# Side-chain substitutions in an antibody Fv against a Tsarbombavirus transcription factor

The starting design was an antibody Fv modelled across a largely helical surface of a transcription factor from an unclassified Tsarbombavirus.

Target: MAKTGWENYDLETEMSKCNTAQLLMLFKREDDKYSAECGKFVQLHAHLTDAGKAEMEAKCKSLDEGRQRIALRIAELLTKTK

Starting Fv: VH: QVQLQESGAEVMKPGASVKISCKATGYNFNSYYMEWMKQRPGGGLEYIGEIFPATGTAYYNEKFKGKATFTADTSSNTAYMQLSSLTSEDSAVYYCARTLGADRYWGQGTTLTVSS VL: DIELTQSPATLSVTPGDSVSLSCRASQSVVLGLHWYQQKSHEPPRLLIKYAFSLESGIPSRFSGSGSGTDFTLSINSVETEDFGMYFCGQNFDFPFTFGGGTKLEIK

Structure prediction before any mutation:
Amino acid sequence: MAKTGWENYDLETEMSKCNTAQLLMLFKREDDKYSAECGKFVQLHAHLTDAGKAEMEAKCKSLDEGRQRIALRIAELLTKTK
Amino acid sequence: QVQLQESGAEVMKPGASVKISCKATGYNFNSYYMEWMKQRPGGGLEYIGEIFPATGTAYYNEKFKGKATFTADTSSNTAYMQLSSLTSEDSAVYYCARTLGADRYWGQGTTLTVSS
Amino acid sequence: DIELTQSPATLSVTPGDSVSLSCRASQSVVLGLHWYQQKSHEPPRLLIKYAFSLESGIPSRFSGSGSGTDFTLSINSVETEDFGMYFCGQNFDFPFTFGGGTKLEIK
Repeated sequence: MAKTGWENYDLETEMSKCNTAQLLMLFKREDDKYSAECGKFVQLHAHLTDAGKAEMEAKCKSLDEGRQRIALRIAELLTKTK
Repeated sequence: QVQLQESGAEVMKPGASVKISCKATGYNFNSYYMEWMKQRPGGGLEYIGEIFPATGTAYYNEKFKGKATFTADTSSNTAYMQLSSLTSEDSAVYYCARTLGADRYWGQGTTLTVSS
Repeated sequence: DIELTQSPATLSVTPGDSVSLSCRASQSVVLGLHWYQQKSHEPPRLLIKYAFSLESGIPSRFSGSGSGTDFTLSINSVETEDFGMYFCGQNFDFPFTFGGGTKLEIK
């Protein structure tokens, strides 16, 4: 599996340092990255080899999972105090 | 519209340190990475690293660890890069850029000259 | 680090000529290759992202092709405002890297 620039990024450590407001900014960052990198996937998909498709899919899955982890952390924080 | 205003040109002696600023307007400073790039005479561009202002988390190209240090001041929407222990190899134009994926909005560049 | 090798180093052309600039990556960057234009005393400007996707506001005489390791920027019928430096850059793998550039100059 090819290493991507995003895989050098330690999202768990960054999230652990964040309050709720910072987590919202982090979510916006990762959501915007996902949209920018993966929103054109249909266009890019048609121009890729099978290996290239697999690499793009892995990158997009990683970005999506990161967004979901942040969203879950926010939801946990907001519901835990109520 | 996105605008990035860098601090003015610097002339420094070897061994000194310098701090270059990049003031952002036209977007939410806290929500985007700020990248830093070096361009030597003759045109080569090098990625130094990036900082996420909302959390202060920075990522450095290994080549520049120990040379460059990033900070951000969210109250003034200004990113900073400090270069330490300057040598003639540090003479270059330095750019900040706001990035999202492949999209970069570049500052005007800061020329650093290190001469003995 | 992924090295990007641009060729030729310099192209001398007359307005109206069509040209192709090459960028070769030391390992596959899939479609994570982008093209920038830089004029004297200005920061780079994004022309083409993801090998072929033309950035908004960029004239259609610019086009890009390639994937993996071999990429080409084409300018159909060069205009006087097109002279300057052209760089390729990759954001597929960290650290992000750039090519050495191709200078497009008037003959």

Numbering runs sequentially along each chain, without antibody conventions. All structures and effects here came from computational prediction, and none had experimental confirmation.

On the heavy-chain side, VH Phe52 lay against target Met25, Leu26 and Arg29, while VH Thr55 and Thr57 hydrogen-bonded to target Glu14. On the light-chain side, VL Tyr50 hydrogen-bonded to target Glu37, VL Leu31 met target Leu44 and Leu48, and CDR-L3 reached toward the target's N-terminal loop.

## VH Y59F and VL L31R

With VH Y59F/VL L31R in place, predicted binding was far weaker than for the starting design, which was kept. VH Tyr59 had rested against target Tyr9, and VL Leu31 against target Leu44 and Leu48. The variant could not be placed reliably, so its contacts were unknown. Putting a charge against two leucines seems the harsher change, but the lost tyrosine hydroxyl could also have mattered.

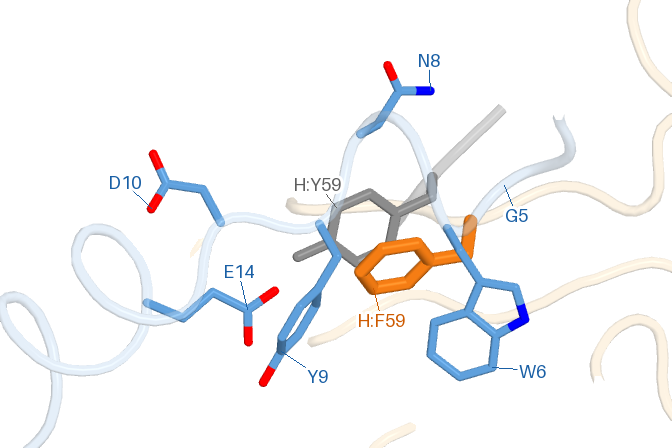
VH Y59F near target Asn8 and Tyr9, with the old side chain gray, the new one orange and target residues blue. Throughout, dashed lines are the polar contacts of just the one model drawn; a bond that most other predictions lack is treated as absent in the text.

## VL Y50V and VL N91Y

Next came VL Y50V/N91Y, which greatly diminished predicted binding and was dropped. VL Tyr50 had hydrogen-bonded to target Glu37 and touched Leu44, while VL Asn91 only grazed Glu37. No dependable model of the complex emerged. Valine may have been too short to cover that helix, or the new tyrosine may have crowded it.

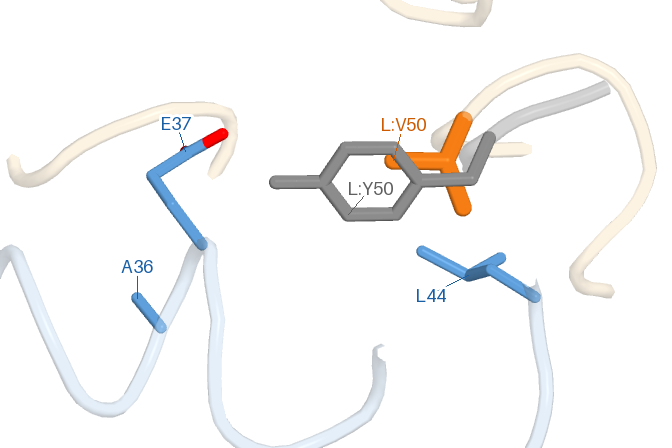
VL Y50V with target Ala36, Glu37 and Leu44.

## VH Y33E and VL F94L

The VH Y33E/VL F94L variant was expected to bind more strongly than the starting design and became the best design so far. VH Glu33 kept the tyrosine's contact with target Arg29 and added a salt bridge to Lys33, an acid suiting this basic stretch of helix. In CDR-L3, VL Phe94 had leaned on target Gly5, whereas Leu94 made a backbone hydrogen bond to target Asn8.

Nearby, VL Tyr50 shifted its packing from target Leu44 to Glu37, and VL Asn91 gained a hydrogen bond to that glutamate. Either substitution could have driven the gain, and both were carried forward.

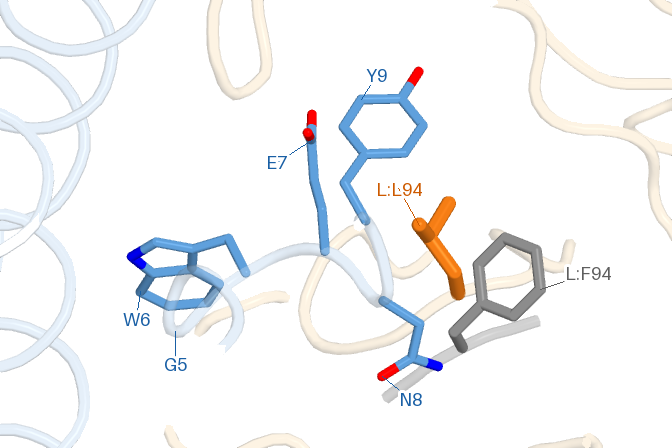
VL F94L beside the target loop from Gly5 to Tyr9.

## VH L100Y and VL N91M

With VH L100Y/VL N91M, predicted binding was about the same as for the best design so far, and neither substitution was kept. VH Tyr100 preserved the leucine's contact with target Asp32 and also reached Ala36. VL Met91 gave up the hydrogen bond to target Glu37 and found no lasting partner. The changes may have offset each other, or both may have mattered little.

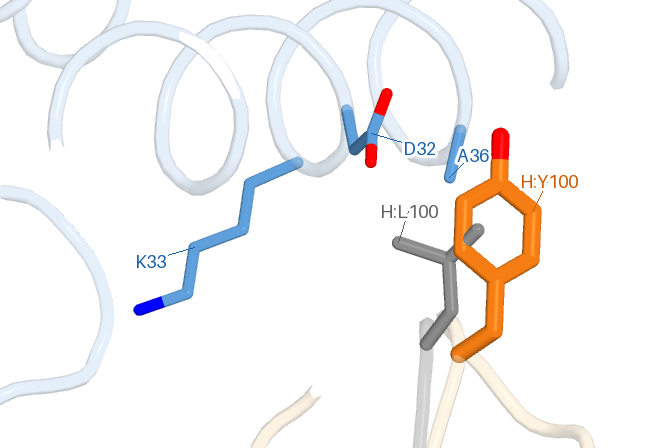
VH L100Y with target Asp32, Lys33 and Ala36.

## VH S31N and VH F52A

When VH S31N/F52A was present, the modelled hold on the target loosened drastically, and the pair was discarded. VH Ser31 had touched target Lys28, while VH Phe52 covered Met25, Leu26 and Arg29. The variant's position was too uncertain to assign contacts. Alanine would leave that largely nonpolar patch uncovered, a plausible cause, although the asparagine was not tested separately.

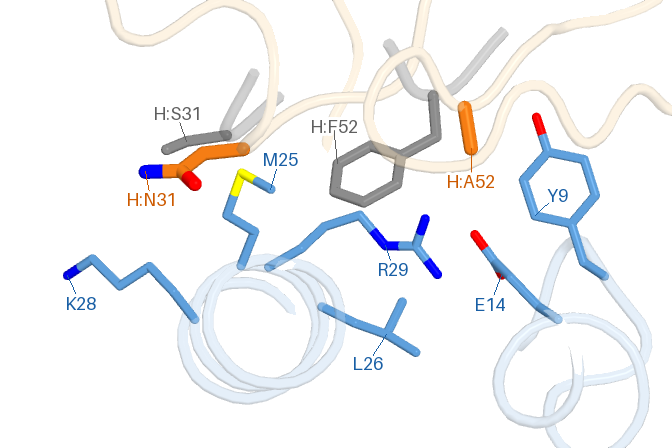
VH F52A and S31N with target Met25, Leu26, Lys28 and Arg29.

## VL V30I and VL F92Y

The conservative pair VL V30I/F92Y left predicted binding essentially unaffected and was not retained. VL Ile30 touched target Glu55 and Met56 as valine had, but lost Leu48. VL Tyr92 lay against target Lys59 like the phenylalanine, and VH Leu100 picked up target Lys33. The extra methyl and hydroxyl groups apparently offered no net benefit.

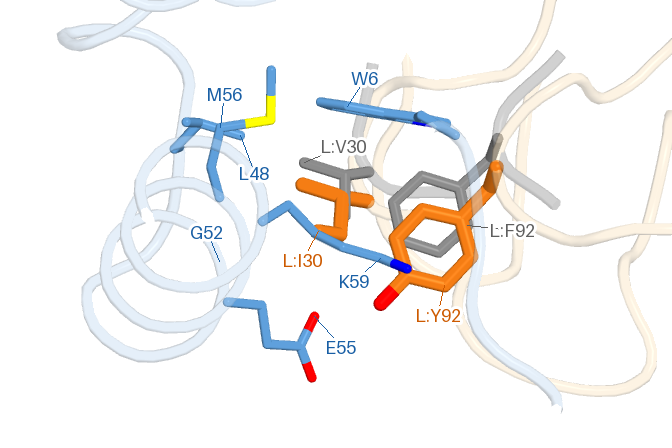
VL V30I and F92Y with target Leu48, Glu55, Met56 and Lys59.

## VH F52I and VL K49W

The VH F52I/VL K49W variant was expected to bind far more weakly than the best design so far and was set aside. It yielded no trustworthy binding geometry. Isoleucine is hydrophobic, but its branched shape may not reproduce the flat ring that VH Phe52 laid over target Met25, Leu26 and Arg29. VL Lys49, a framework residue, had no persistent target contact, though a bulky tryptophan there might have disturbed the neighboring loops.

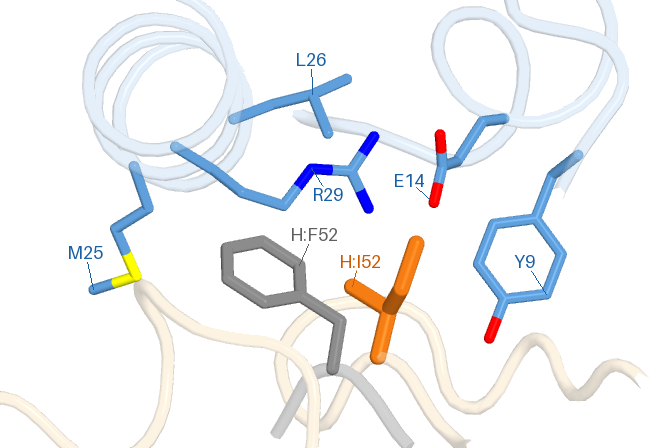
VH F52I with target Met25, Leu26 and Arg29.

## VH A54L and VH G101Y

With VH A54L/G101Y, predicted binding fell far below that of the best design so far, which stood. VH Ala54 had touched target Met25 and made a backbone hydrogen bond to Gln22, while VH Gly101 just brushed target Glu37. The complex could not be modelled with confidence. Both substitutions added bulk close to the target, so crowding at either site was a reasonable guess.

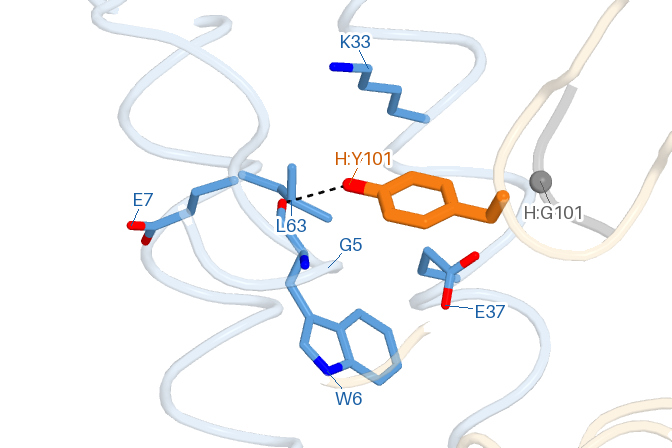
VH G101Y with target Trp6, Lys33 and Glu37.

## VH L100Y and VL F92T

When VH L100Y was paired with VL F92T, the predicted hold loosened, and neither was kept. VH Tyr100 touched target Asp32 as leucine did, but VL Thr92 scarcely reached target Lys59, where the phenylalanine had rested. Since L100Y had appeared in a neutral pair and tyrosine was tolerated at VL 92, losing the ring against the lysine was the likelier explanation, though not an isolated one.

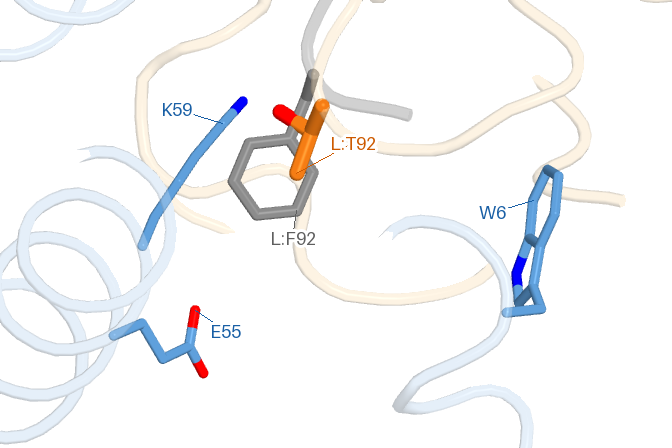
VL F92T with target Trp6, Glu55 and Lys59.

## VH S31E and VL D93N

Introducing VH S31E/VL D93N enhanced predicted binding, giving a new best design so far that carried both forward. VH Glu31 kept serine's contact with target Lys28 and extended to Met25. Its charge should suit the neighboring lysine, although no salt bridge was seen. VL Asp93 had only skimmed target Trp6 and Asn8, whereas Asn93 touched Gly5 and hydrogen-bonded to Lys59. VH Leu100 also gained contact with target Lys33. The two substitutions' contributions could not be separated.

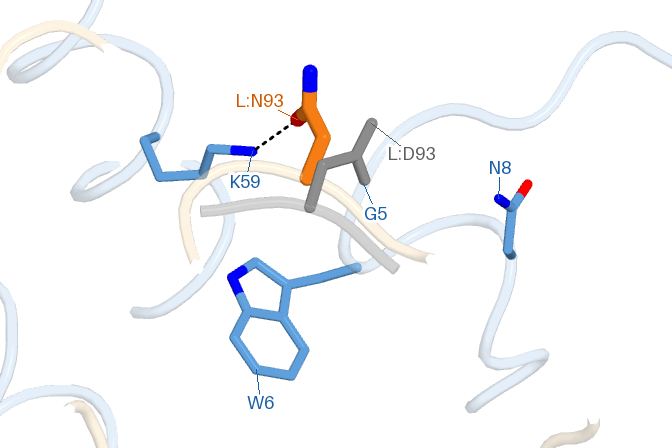
VL D93N with target Gly5, Trp6, Asn8 and Lys59.

## VH E31V and VL F52V

The VH E31V/VL F52V variant was expected to bind more weakly than the best design so far and was dropped. Each valine kept its predecessor's partners: target Met25 and Lys28 for VH 31, and target His47 for VL 52. Elsewhere, VH Asn30 reached target Met25 and VH Tyr32 hydrogen-bonded to target Asp32, but VH Thr55 left target Cys18 and VL Asn91 lost its bond to target Glu37.

These mixed changes did not clearly explain the decline. Removing the acid near the target's lysine or the ring against its histidine may have contributed.

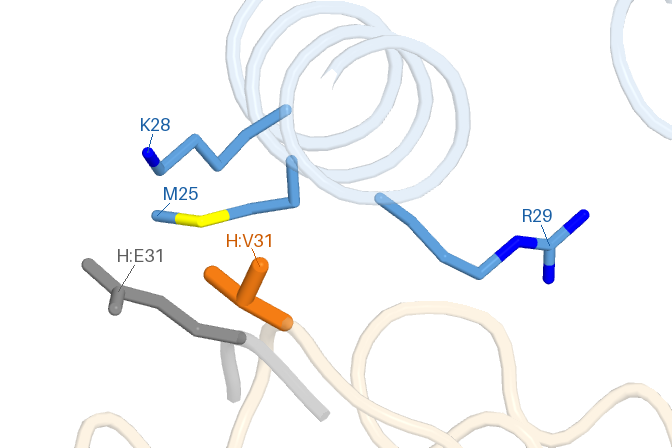
VH E31V with target Met25, Lys28 and Arg29.

## VL Y50F

With VL Y50F alone, predicted binding was about the same as for the best design so far, and tyrosine stayed. Phenylalanine lost the hydrogen bond to target Glu37 but still lay against Glu37, Lys40 and Leu44. The hydroxyl therefore seemed dispensable, and the earlier decline with Y50V/N91Y more likely reflected the missing ring or the added bulk at VL 91.

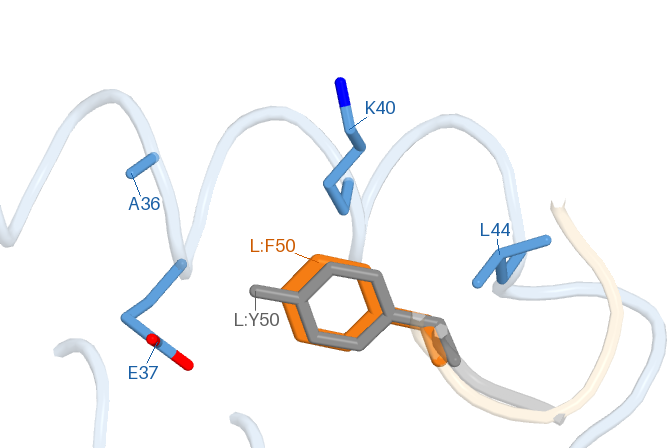
VL Y50F with target Glu37, Lys40 and Leu44.

## VH F52G and VH G101S

When VH F52G/G101S was present, the predicted hold loosened severely, and the pair was discarded. VH Gly52 lost target Met25 and Leu26 and retained only a glancing contact with Arg29. VH Ser101 touched and hydrogen-bonded to target Glu37, which glycine had hardly reached, but VL Asn91 lost its own bond there.

VH Glu33 also came near the like-charged target Glu30, VH Asn30 replaced Glu31 against target Met25, and VL Ser67 bonded to the backbone of target His47. The new polar contacts apparently could not make up for the missing ring.

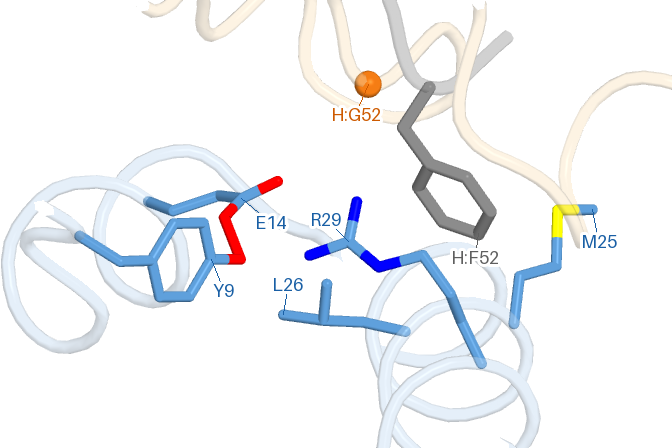
VH F52G with target Met25, Leu26 and Arg29.

## VH A54Y and VH T55Q

The VH A54Y/T55Q pair sharply diminished predicted binding and was not kept. VH Ala54 had sat against target Gln22 and Met25, while VH Thr55 hydrogen-bonded to target Glu14 and touched Cys18. No reliable arrangement was found for the variant. As with A54L, a larger residue may not have fitted this close approach, though glutamine might also have misplaced the bond to the glutamate.

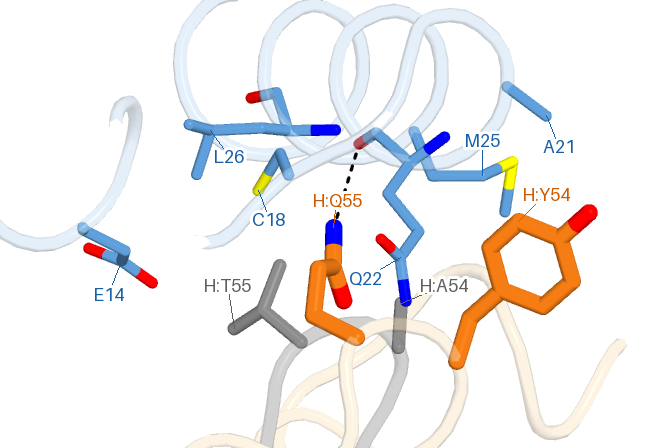
VH T55Q and A54Y with target Glu14, Cys18, Gln22 and Met25.

## VH T57Y

The VH T57Y variant was expected to bind more strongly than the best design so far and took its place. Threonine had touched and hydrogen-bonded to target Glu14. Tyrosine gave up that bond but spread across target Tyr9, Thr13 and Glu14. As the only substitution, it accounted for the gain, presumably because the broader packing outweighed the lost polar contact.

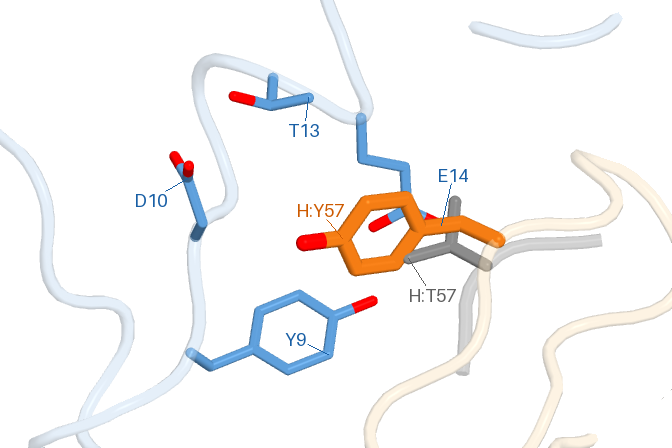
VH T57Y with target Tyr9, Thr13 and Glu14.

## VH Y57F

With VH Y57F, predicted binding was on par with the best design so far, so tyrosine was retained. Phenylalanine covered the same target residues, Tyr9, Thr13 and Glu14, although VL Phe96 lost contact with target Trp6. The benefit at VH 57 thus seemed to come from the ring, with little owed to the hydroxyl.

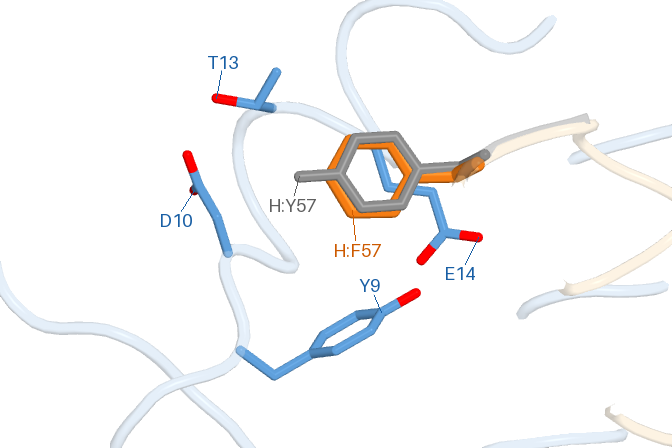
VH Y57F with target Tyr9, Thr13 and Glu14.

## The best design and what the target favors

The best design overall combined VH S31E/Y33E/T57Y with VL D93N/F94L. Its interface was modelled confidently, and its predicted binding was far stronger than that of the starting design.

Final Fv: VH: QVQLQESGAEVMKPGASVKISCKATGYNFNEYEMEWMKQRPGGGLEYIGEIFPATGYAYYNEKFKGKATFTADTSSNTAYMQLSSLTSEDSAVYYCARTLGADRYWGQGTTLTVSS VL: DIELTQSPATLSVTPGDSVSLSCRASQSVVLGLHWYQQKSHEPPRLLIKYAFSLESGIPSRFSGSGSGTDFTLSINSVETEDFGMYFCGQNFNLPFTFGGGTKLEIK

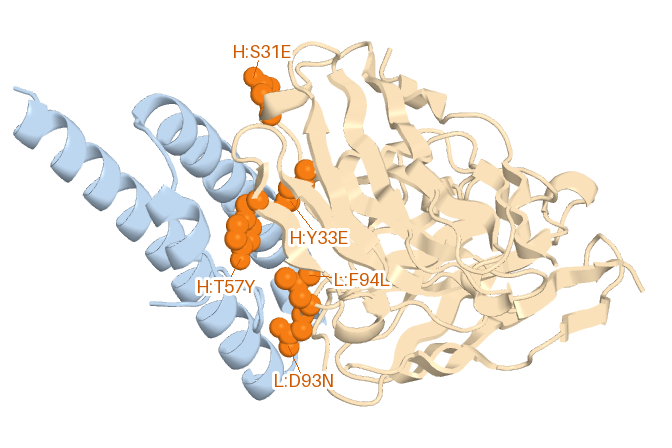
The final complex, with the target pale blue, the binder pale orange and side chains that differ from the start as orange spheres.

The predictions favored aromatic rings on the target's helices. The clearest case was VH 57, where tyrosine or phenylalanine covered target Tyr9, Thr13 and Glu14. Phenylalanine at VH 52, over target Met25, Leu26 and Arg29, also appeared central: every variant lacking it fared far worse, though each carried a second substitution. Either ring served at VL 50, against target Glu37 and Lys40, and apparently at VL 92, against target Lys59.

They also favored glutamates at VH 31 and 33, facing target Lys28, Arg29 and Lys33, along with VL Asn93 and Leu94 near the target's N-terminal loop. These gains came in pairs, and the contacts of VL Asn93 did not persist in the final model, making its role less certain.

With the same caution about paired substitutions, the predictions favored keeping VH Ala54 and Gly101 small, VH Thr55 bonded to target Glu14, and VL Leu31 nonpolar against target Leu44 and Leu48. They argued against trimming the interface rings, adding bulk where the loops already lie close to the target, or placing charge against its leucine patch.